Designing a nanobody against an actinomycete dihydrodiol dehydrogenase

Target, dihydrodiol dehydrogenase from Actinomycetes (possibly one domain of it): MKPVGEPITVANEFTEVVVQRVDTRNGSRLLITAPRTGQSISLDALEVEALTWQNPRTLAAMVGNSRAPLLPDEPEGRDDGLA

Starting nanobody, numbered sequentially like the target: QVQLQESGGGLVQAGGSLRLSCAASERLSDFFVMGWFRQGPGKEREFAAAIELVVDITYYADSVKGRFTISRDNDKNTVYLQMNSLKPDDTAVYYCAADDNIDGVNVRRPKSYKYWGQGTQVTVSS

Modelled complex:
């Protein structure tokens, strides 16, 4: 994957988010990184478009429940014998 | 297919320095993140440092901030951990880890990493 353009920082007194467009062979994605927590996610065009259908109450609910996904993570087997 | 090989471990006096290397079998641009985890005697594996290779953001555990520096050399497909001002509590097996997934990861969590090296021992004597 390749970064395109300069990263954009969105910040206030509580948090910082770095946004970077990346190009993959399957199209453009928006890489969103929260450096203070180490959380990151990338969104494709459909996922970014889905945000435009949300309303301010939905976004406020997400911020009110921050640090957790609204739906639980699925169990995964990528914890490769560390136990 | 992906292989990670650590080197540079050993025995060092407290206050000393070591530089660990992690050579990858793939180009660093194939990964989203590479990091270092460590496991001391009788302890769980814990995060030490990581670098996001797309945006060049570095992360450190509070216990190593200011003493450890993570860096990379793309031409050698290698990530480094420079460890200064070493303490006996830094004694551990240090593991290199990498992942190519950019969806919903936390760079501080071992389960976010798909690929792991075999580990290199660092022993800090008083």
């Amino acid at each position: 994957m390749k970064p395109v353009g300069e990263p954009i920082t969105v910040a206030n007194e509580f948090t910082e988010v770095v946004v970077q467009r990346v190009d993959t062979r399957n199209g453009s994605r928006l890489l969103i990184t929260a450096p203070r927590t180490g959380q990151s996610i990338s969104l494709d065009a459909l996922e970014v478009e889905a945000l435009t259908w949300q309303n301010p109450r939905t976004l406020a609910a997400m911020v009110g429940n921050s640090r957790a996904p609204l739906l639980p993570d699925e169990p995964e087997g990528r914890d490769d014998g560390l136990a | 297919q992906v292989q990670l090989q650590e080197s540079g471990g050993g025995l060092v006096q407290a206050g000393g320095s070591l530089r660990l290397s992690c050579a990858a079998s793939e180009r660093l641009s194939d990964f989203f993140v590479m990091g270092w985890f460590r496991q001391g005697p009788g302890k769980e594996r814990e995060f030490a440092a990581a670098i996001e290779l797309v945006v060049d953001i570095t992360y450190y555990a509070d216990s190593v901030k200011g003493r450890f520096t993570i860096s990379r050399d793309n031409d050698k497909n290698t990530v480094y951990l420079q460890m200064n001002s070493l303490k006996p509590d830094d004694t551990a097996v240090y593991y290199c880890a990498a992942d190519d997934n950019i969806d919903g990861v936390n760079v501080r969590r071992p389960k976010s990493y798909k690929y792991w090296g075999q580990g290199t021992q660092v022993t800090v004597s008083s």

Nothing here rests on binding measurements; every structure and outcome was predicted.

Design 1 introduced p.Phe32Lys, p.Tyr59Leu and p.Ile102Met into the starting nanobody, the initial working design. Phe32 had rested on target Leu31 and Ser40, Tyr59 on target Pro35 and Gly38, and Ile102 on target Met1 and Ser42, pairing backbones with the latter. With these mutations, the predicted complex was weaker. No reliable pose emerged, though burying a charged lysine against leucine may have been costly.

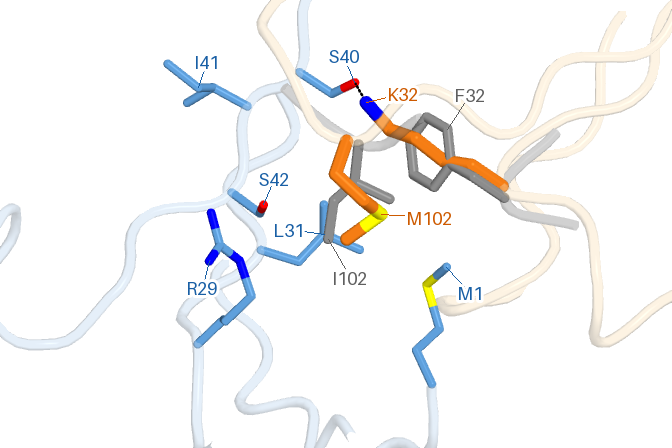
Mutations p.Ile102Met and p.Phe32Lys (old side chains gray, new orange) near target Met1, Leu31, Ser40 and Ser42 (blue). In every panel, a dashed line is a polar contact in that particular model; the description keeps to bonds found in a majority of the models.

Design 2 combined p.Ser29Leu in CDR1 with p.Ile57Phe in CDR2. The nanobody's Ser29 had grazed target Met1, while Ile57 lay against target Val18 and Pro35. The pair made for a worse predicted binder. Its placement was uncertain, leaving no contacts to explain why.

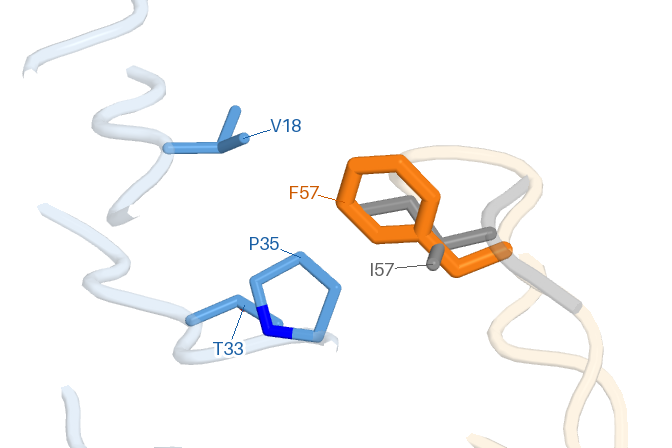
Mutation p.Ile57Phe with target Val18, Thr33 and Pro35.

Design 3 made p.Glu52Tyr and p.Val54Arg in CDR2. Glu52 had hydrogen-bonded to target Thr33, and Val54 had nestled against target Met1, Pro3 and Leu31. Binding was expected to fall sharply relative to the working design. The model found no dependable pose; arginine plausibly suited that greasy patch poorly.

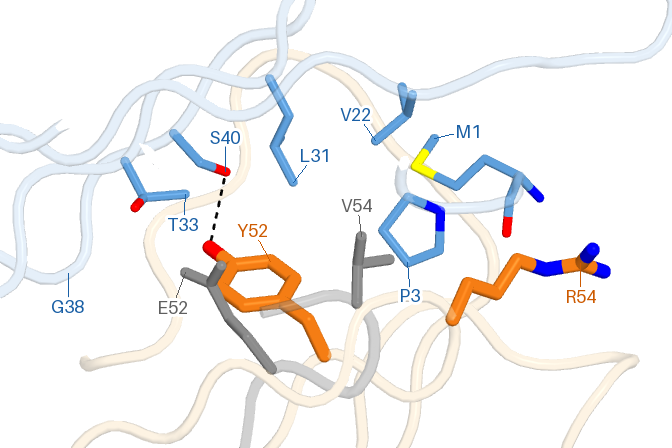
Mutations p.Val54Arg and p.Glu52Tyr with target Met1, Pro3, Leu31 and Thr33.

Design 4 tried p.Asp99Lys and p.Lys111His in CDR3. Asp99 had no lasting target contact, and Lys111 only brushed target Asp79. The variant was predicted to perform on par with the working design. Neither new residue engaged the target. The nanobody's Asp103 lost its salt bridge to target Arg29 and its hydrogen bond to Ser42, while Val105 gained packing on target Ser40, perhaps compensating.

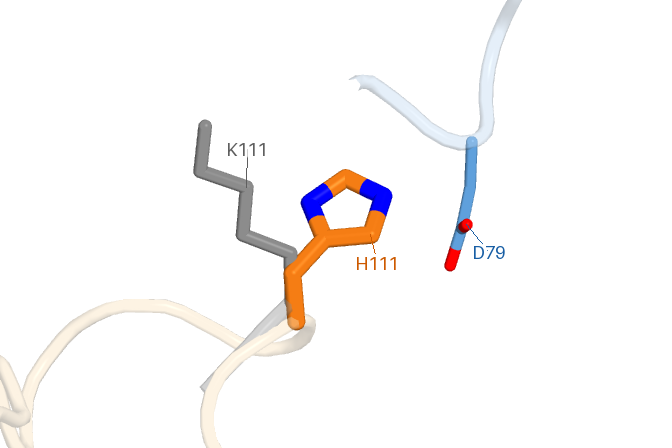
Mutation p.Lys111His with target Asp79.

Design 5 carried p.Gly104Ala and p.Val107Thr. Gly104 and Val107 had formed backbone hydrogen bonds with target Ser40 and Gly38 respectively, and Val107 also packed there. The modelled complex was about as tight as before. Thr107 kept its bond without the packing, and Ala104 lost its bond, but Asp103 gained backbone pairing with target Ser42. The loop apparently rearranged its bonds at little cost.

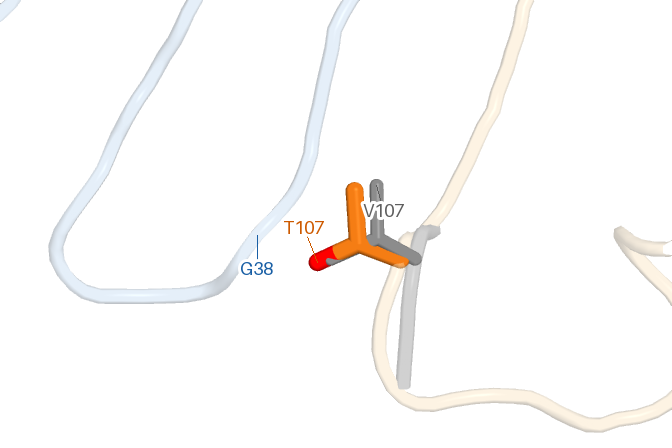
Mutation p.Val107Thr with target Gly38.

Design 6 paired p.Asn101Asp, at a position without stable target contact, with p.Lys111Arg, where lysine had skimmed target Asp79. These made for an essentially unchanged binder in the prediction. Arg111 formed a salt bridge with target Glu76, but such peripheral charge pairs probably gain little over contact with water.

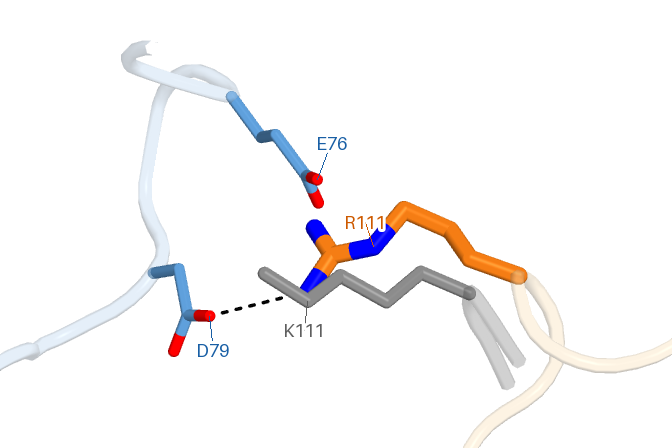
Mutation p.Lys111Arg with target Glu76 and Asp79.

Design 7 joined p.Val54Ile, where valine had touched target Met1, Pro3 and Leu31, with p.Asp99Glu, away from the contacts. Binding was expected to increase, and this became the working design. Ile54 kept those partners and also reached target Val22, while Glu99 stayed unengaged. The extra carbon likely filled the hydrophobic patch better, although it was never tested alone.

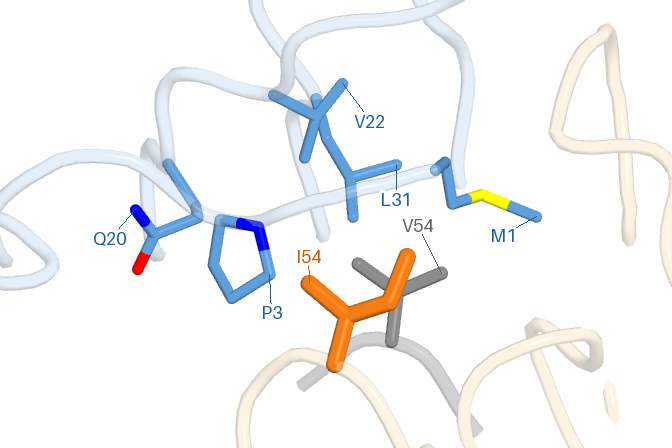
Mutation p.Val54Ile with target Met1, Pro3, Val22 and Leu31.

Design 8 added p.Ser29Lys, p.Glu52Asn and p.Val105Phe. Ser29 had lightly touched target Met1, Glu52 had packed and hydrogen-bonded against target Thr33, and Val105 had bonded through its backbone to target Ser40. The variant was predicted to outperform the working design and replaced it. Lys29 and Asn52 made only glancing contacts, Phe105 kept the backbone pairing, and some packing elsewhere disappeared, so the contacts did not explain the gain.

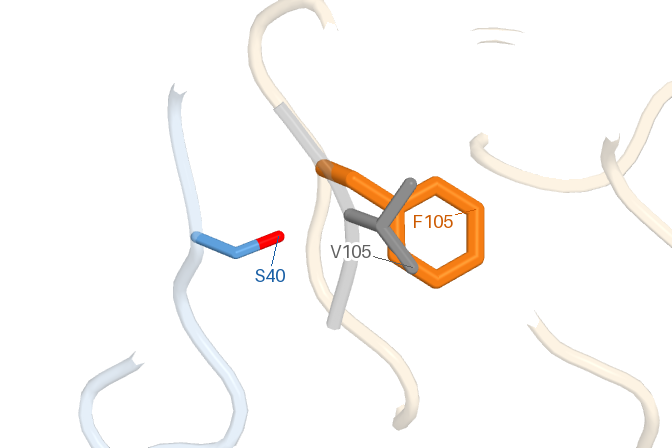
Mutation p.Val105Phe with target Ser40.

Design 9 comprised p.Phe32Tyr, p.Asp103Trp and p.Gly104Ala. Phe32 had leaned on target Leu31, Asp103 had formed the salt bridge with target Arg29, and Gly104 now only grazed target Ser40 and Ile41. With them, the computed complex was weaker. Tyr32 hydrogen-bonded to target Ser40, and Trp103 reached target Leu82 and paired backbones with Ser42. The salt bridge vanished, as did Asn106's bond to target Thr37, but both had been lost harmlessly in earlier designs, leaving the cause unclear.

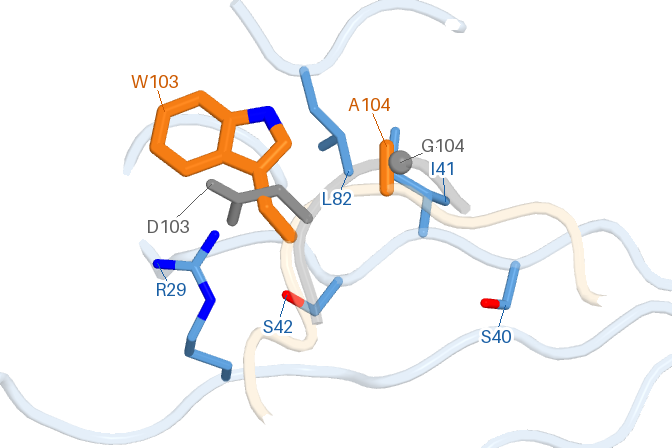
Mutations p.Asp103Trp and p.Gly104Ala with target Arg29, Ile41, Ser42 and Leu82.

Design 10 brought together p.Ile57Tyr, p.Phe105Leu and p.Val107Gln. Ile57 had contacted target Val18 and Pro35, while Phe105 and Val107 paired backbones with target Ser40 and Gly38. The set made for a much worse predicted binder, which could not be placed reliably. Disturbing CDR2 packing and the CDR3 strand together may have been too much.

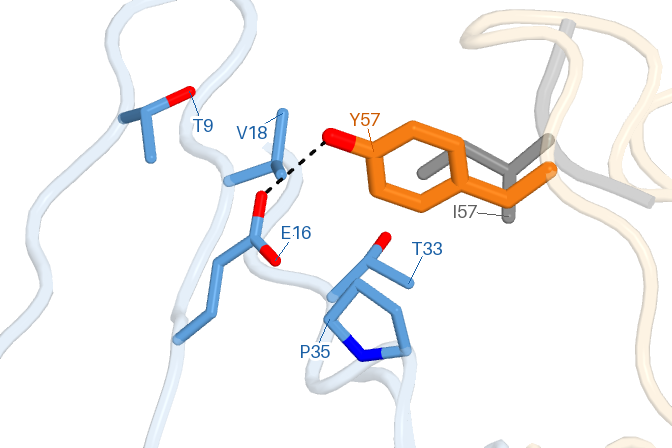
Mutation p.Ile57Tyr with target Val18, Thr33 and Pro35.

Design 11 made p.Tyr59Arg, p.Ile102Ser and p.Arg108Leu. Tyr59 had covered target Pro35 and Gly38, Ile102 had packed against target Met1, Val22 and Ser42, and Arg108 had brushed target Arg36 and Thr37. Binding was expected to drop steeply. Arg59 hydrogen-bonded to the backbone of target Pro35 and Ser102 to target Ser42, while Leu108 hardly engaged. These polar contacts probably could not repay the lost packing and Ile102's backbone pairing.

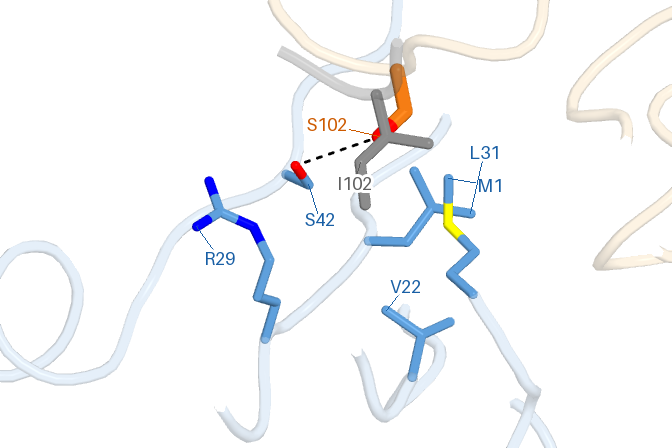
Mutation p.Ile102Ser with target Met1, Val22 and Ser42.

Design 12 combined p.Tyr59Phe, p.Asp100His, p.Ile102Val and p.Asn106Arg. Tyr59 and Ile102 had the contacts just described, Asp100 had skimmed target Met1, and Asn106 had hydrogen-bonded to target Thr37 and Gln39. The variant was predicted to perform far below the working design. Phe59 kept its packing, but the pose shifted, Arg106 lost asparagine's bonds, and backbone pairing failed at nanobody positions 102, 105 and 107. That unzipping likely explained the decline.

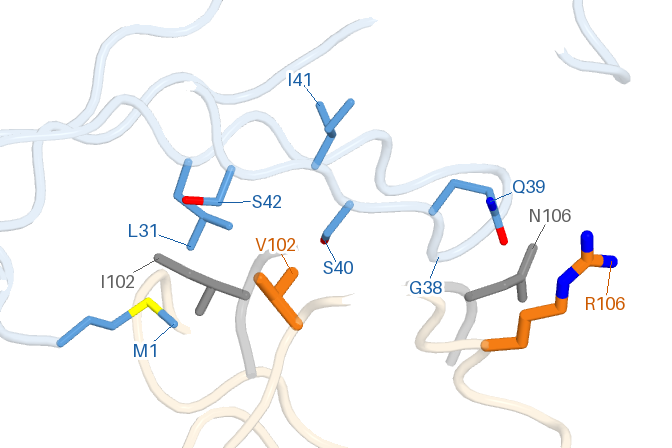
Mutations p.Ile102Val and p.Asn106Arg with target Met1, Gln39, Ser40 and Ser42.

Design 13 introduced p.Asn52Asp, where asparagine had lightly touched target Thr33, and p.Ser112Asp, which lay off the interface. The predicted complex was tighter, and both mutations entered the working design. Neither aspartate made a new contact, but Ile102 gained packing on target Leu31 and Phe105 a further bond to target Ser40, suggesting an indirect effect.

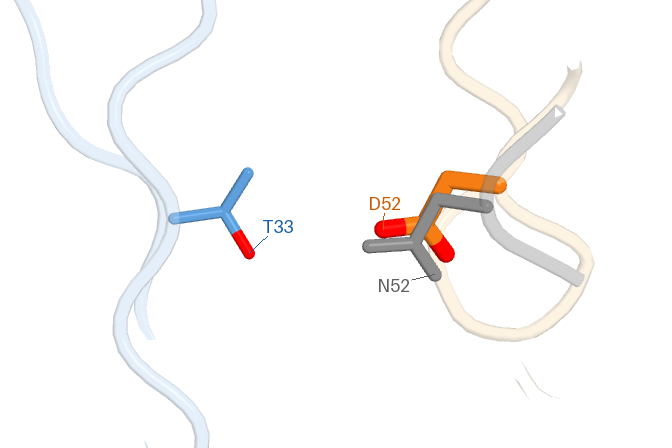
Mutation p.Asn52Asp with target Thr33.

Design 14 tried p.Ile57Phe, p.Gly104Ala, p.Phe105His and p.Arg109Lys. Ile57 had rested on target Pro35 and Phe105 had bonded to target Ser40, while Gly104 grazed target Ser40 and Ile41, and Arg109 target Gln39. Together they made for a worse binder in the model. His105 kept the backbone bonds and Phe57 spread onto target Val18 and Thr33, but Val55 lost target Val18 and Asn106 its bond to target Thr37. The ring at 57 may have crowded its neighbor.

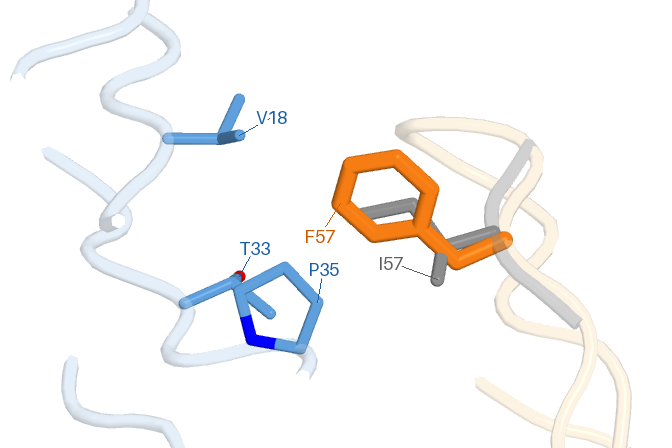
Mutation p.Ile57Phe beside target Val18, Thr33 and Pro35.

Design 15 carried p.Phe32Trp, p.Phe105Leu and p.Arg109Gly. The old residues had met target Leu31, Ser40 and, faintly, Gln39, respectively. Binding was expected to decrease greatly. Trp32 additionally reached target Met1 and Leu105 kept its backbone pairing, but Ile102 lost its pairing with target Ser42 and Asp103 its salt bridge. The bulky indole may have displaced CDR3, or glycine may have loosened it.

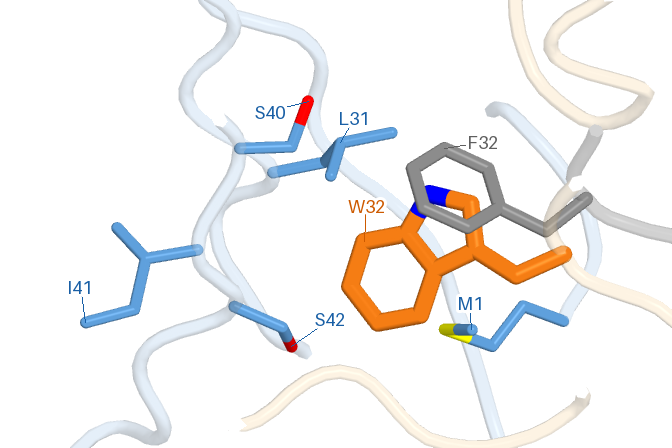
Mutation p.Phe32Trp with target Met1, Leu31 and Ser42.

Design 16 paired p.Val55Leu, where valine had packed against target Val18 and Gln20, with p.Lys114Ala, which had no lasting contact. The variant was predicted to perform about as well as the working design and was not kept. Leu55 also reached target Thr33, and Ile54 regained target Pro3, but this packing apparently added little.

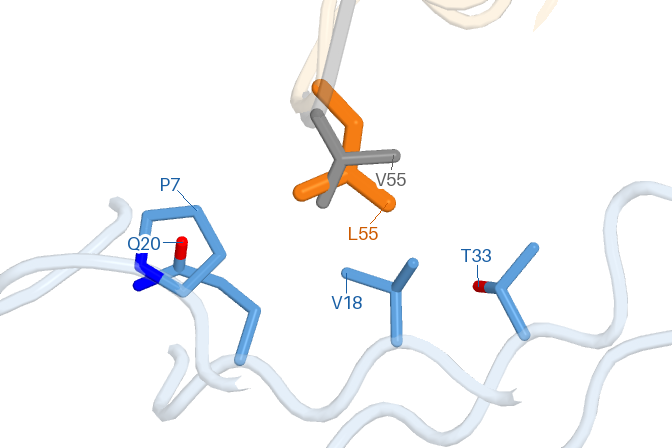
Mutation p.Val55Leu with target Val18, Gln20 and Thr33.

Design 17 repeated p.Val55Leu and p.Lys114Ala alongside p.Gly104Leu and p.Arg108Tyr. Gly104 had only grazed target Ser40 and Ile41, and Arg108 target Thr37. With all four, the modelled complex was tighter, and this became the working design. Leu104 packed against target Ile41, which alanine had only brushed, and Tyr108 lay over target Thr37 and Gly38. Since the repeated pair had been neutral, the gain probably came from one or both of these new contacts.

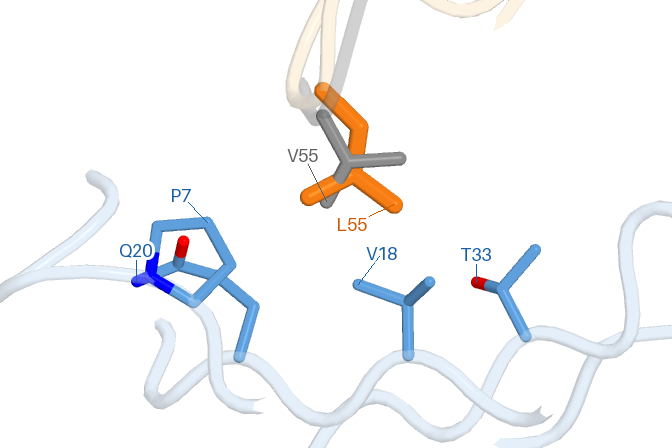
Mutation p.Val55Leu near target Pro7, Val18, Gln20 and Thr33.

Design 17 was the best overall, with a confidently modelled interface and far better predicted binding than the start. It accumulated the mutations of designs 7, 8, 13 and 17.

Final nanobody: QVQLQESGGGLVQAGGSLRLSCAASERLKDFFVMGWFRQGPGKEREFAAAIDLILDITYYADSVKGRFTISRDNDKNTVYLQMNSLKPDDTAVYYCAAEDNIDLFNVYRPKDYAYWGQGTQVTVSS

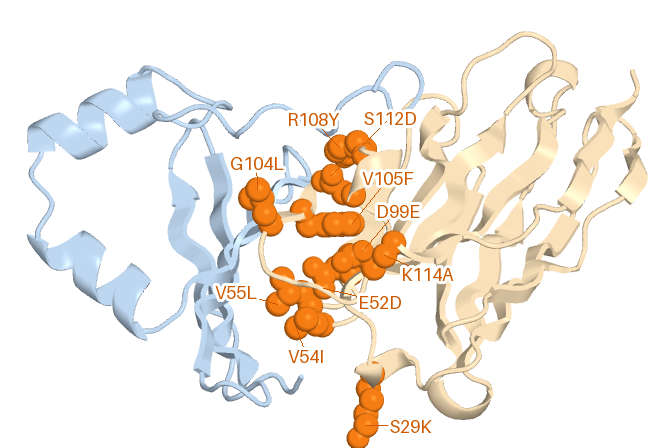
The final complex, with the target pale blue, the nanobody pale orange and side chains differing from the start as orange spheres.

The predictions favored a CDR3 that ran along the target's Gly38 to Ser42 strand, pairing backbones through nanobody positions 102, 103, 105 and 107. Along it, they favored isoleucine at 102 against target Met1 and Val22, aspartate at 103 opposite target Arg29, phenylalanine at 105, and asparagine at 106 bonding to target Thr37 and Gln39. Leucine at 104 and tyrosine at 108 together supplied further packing.

Elsewhere on the nanobody, the models preferred Phe32 on target Leu31, aliphatic residues at 54, 55 and 57 on the neighboring hydrophobic surface, a short polar residue at 52, and Tyr59 over target Pro35. They disfavored designs with positive charges at 32, 54, 59 or 106, rings at 52 or 57, or replacements for Phe32, Ile102 or Phe105, and gave no reward for a peripheral salt bridge from 111. Because mutations always came in groups, these preferences for individual positions remained inferences.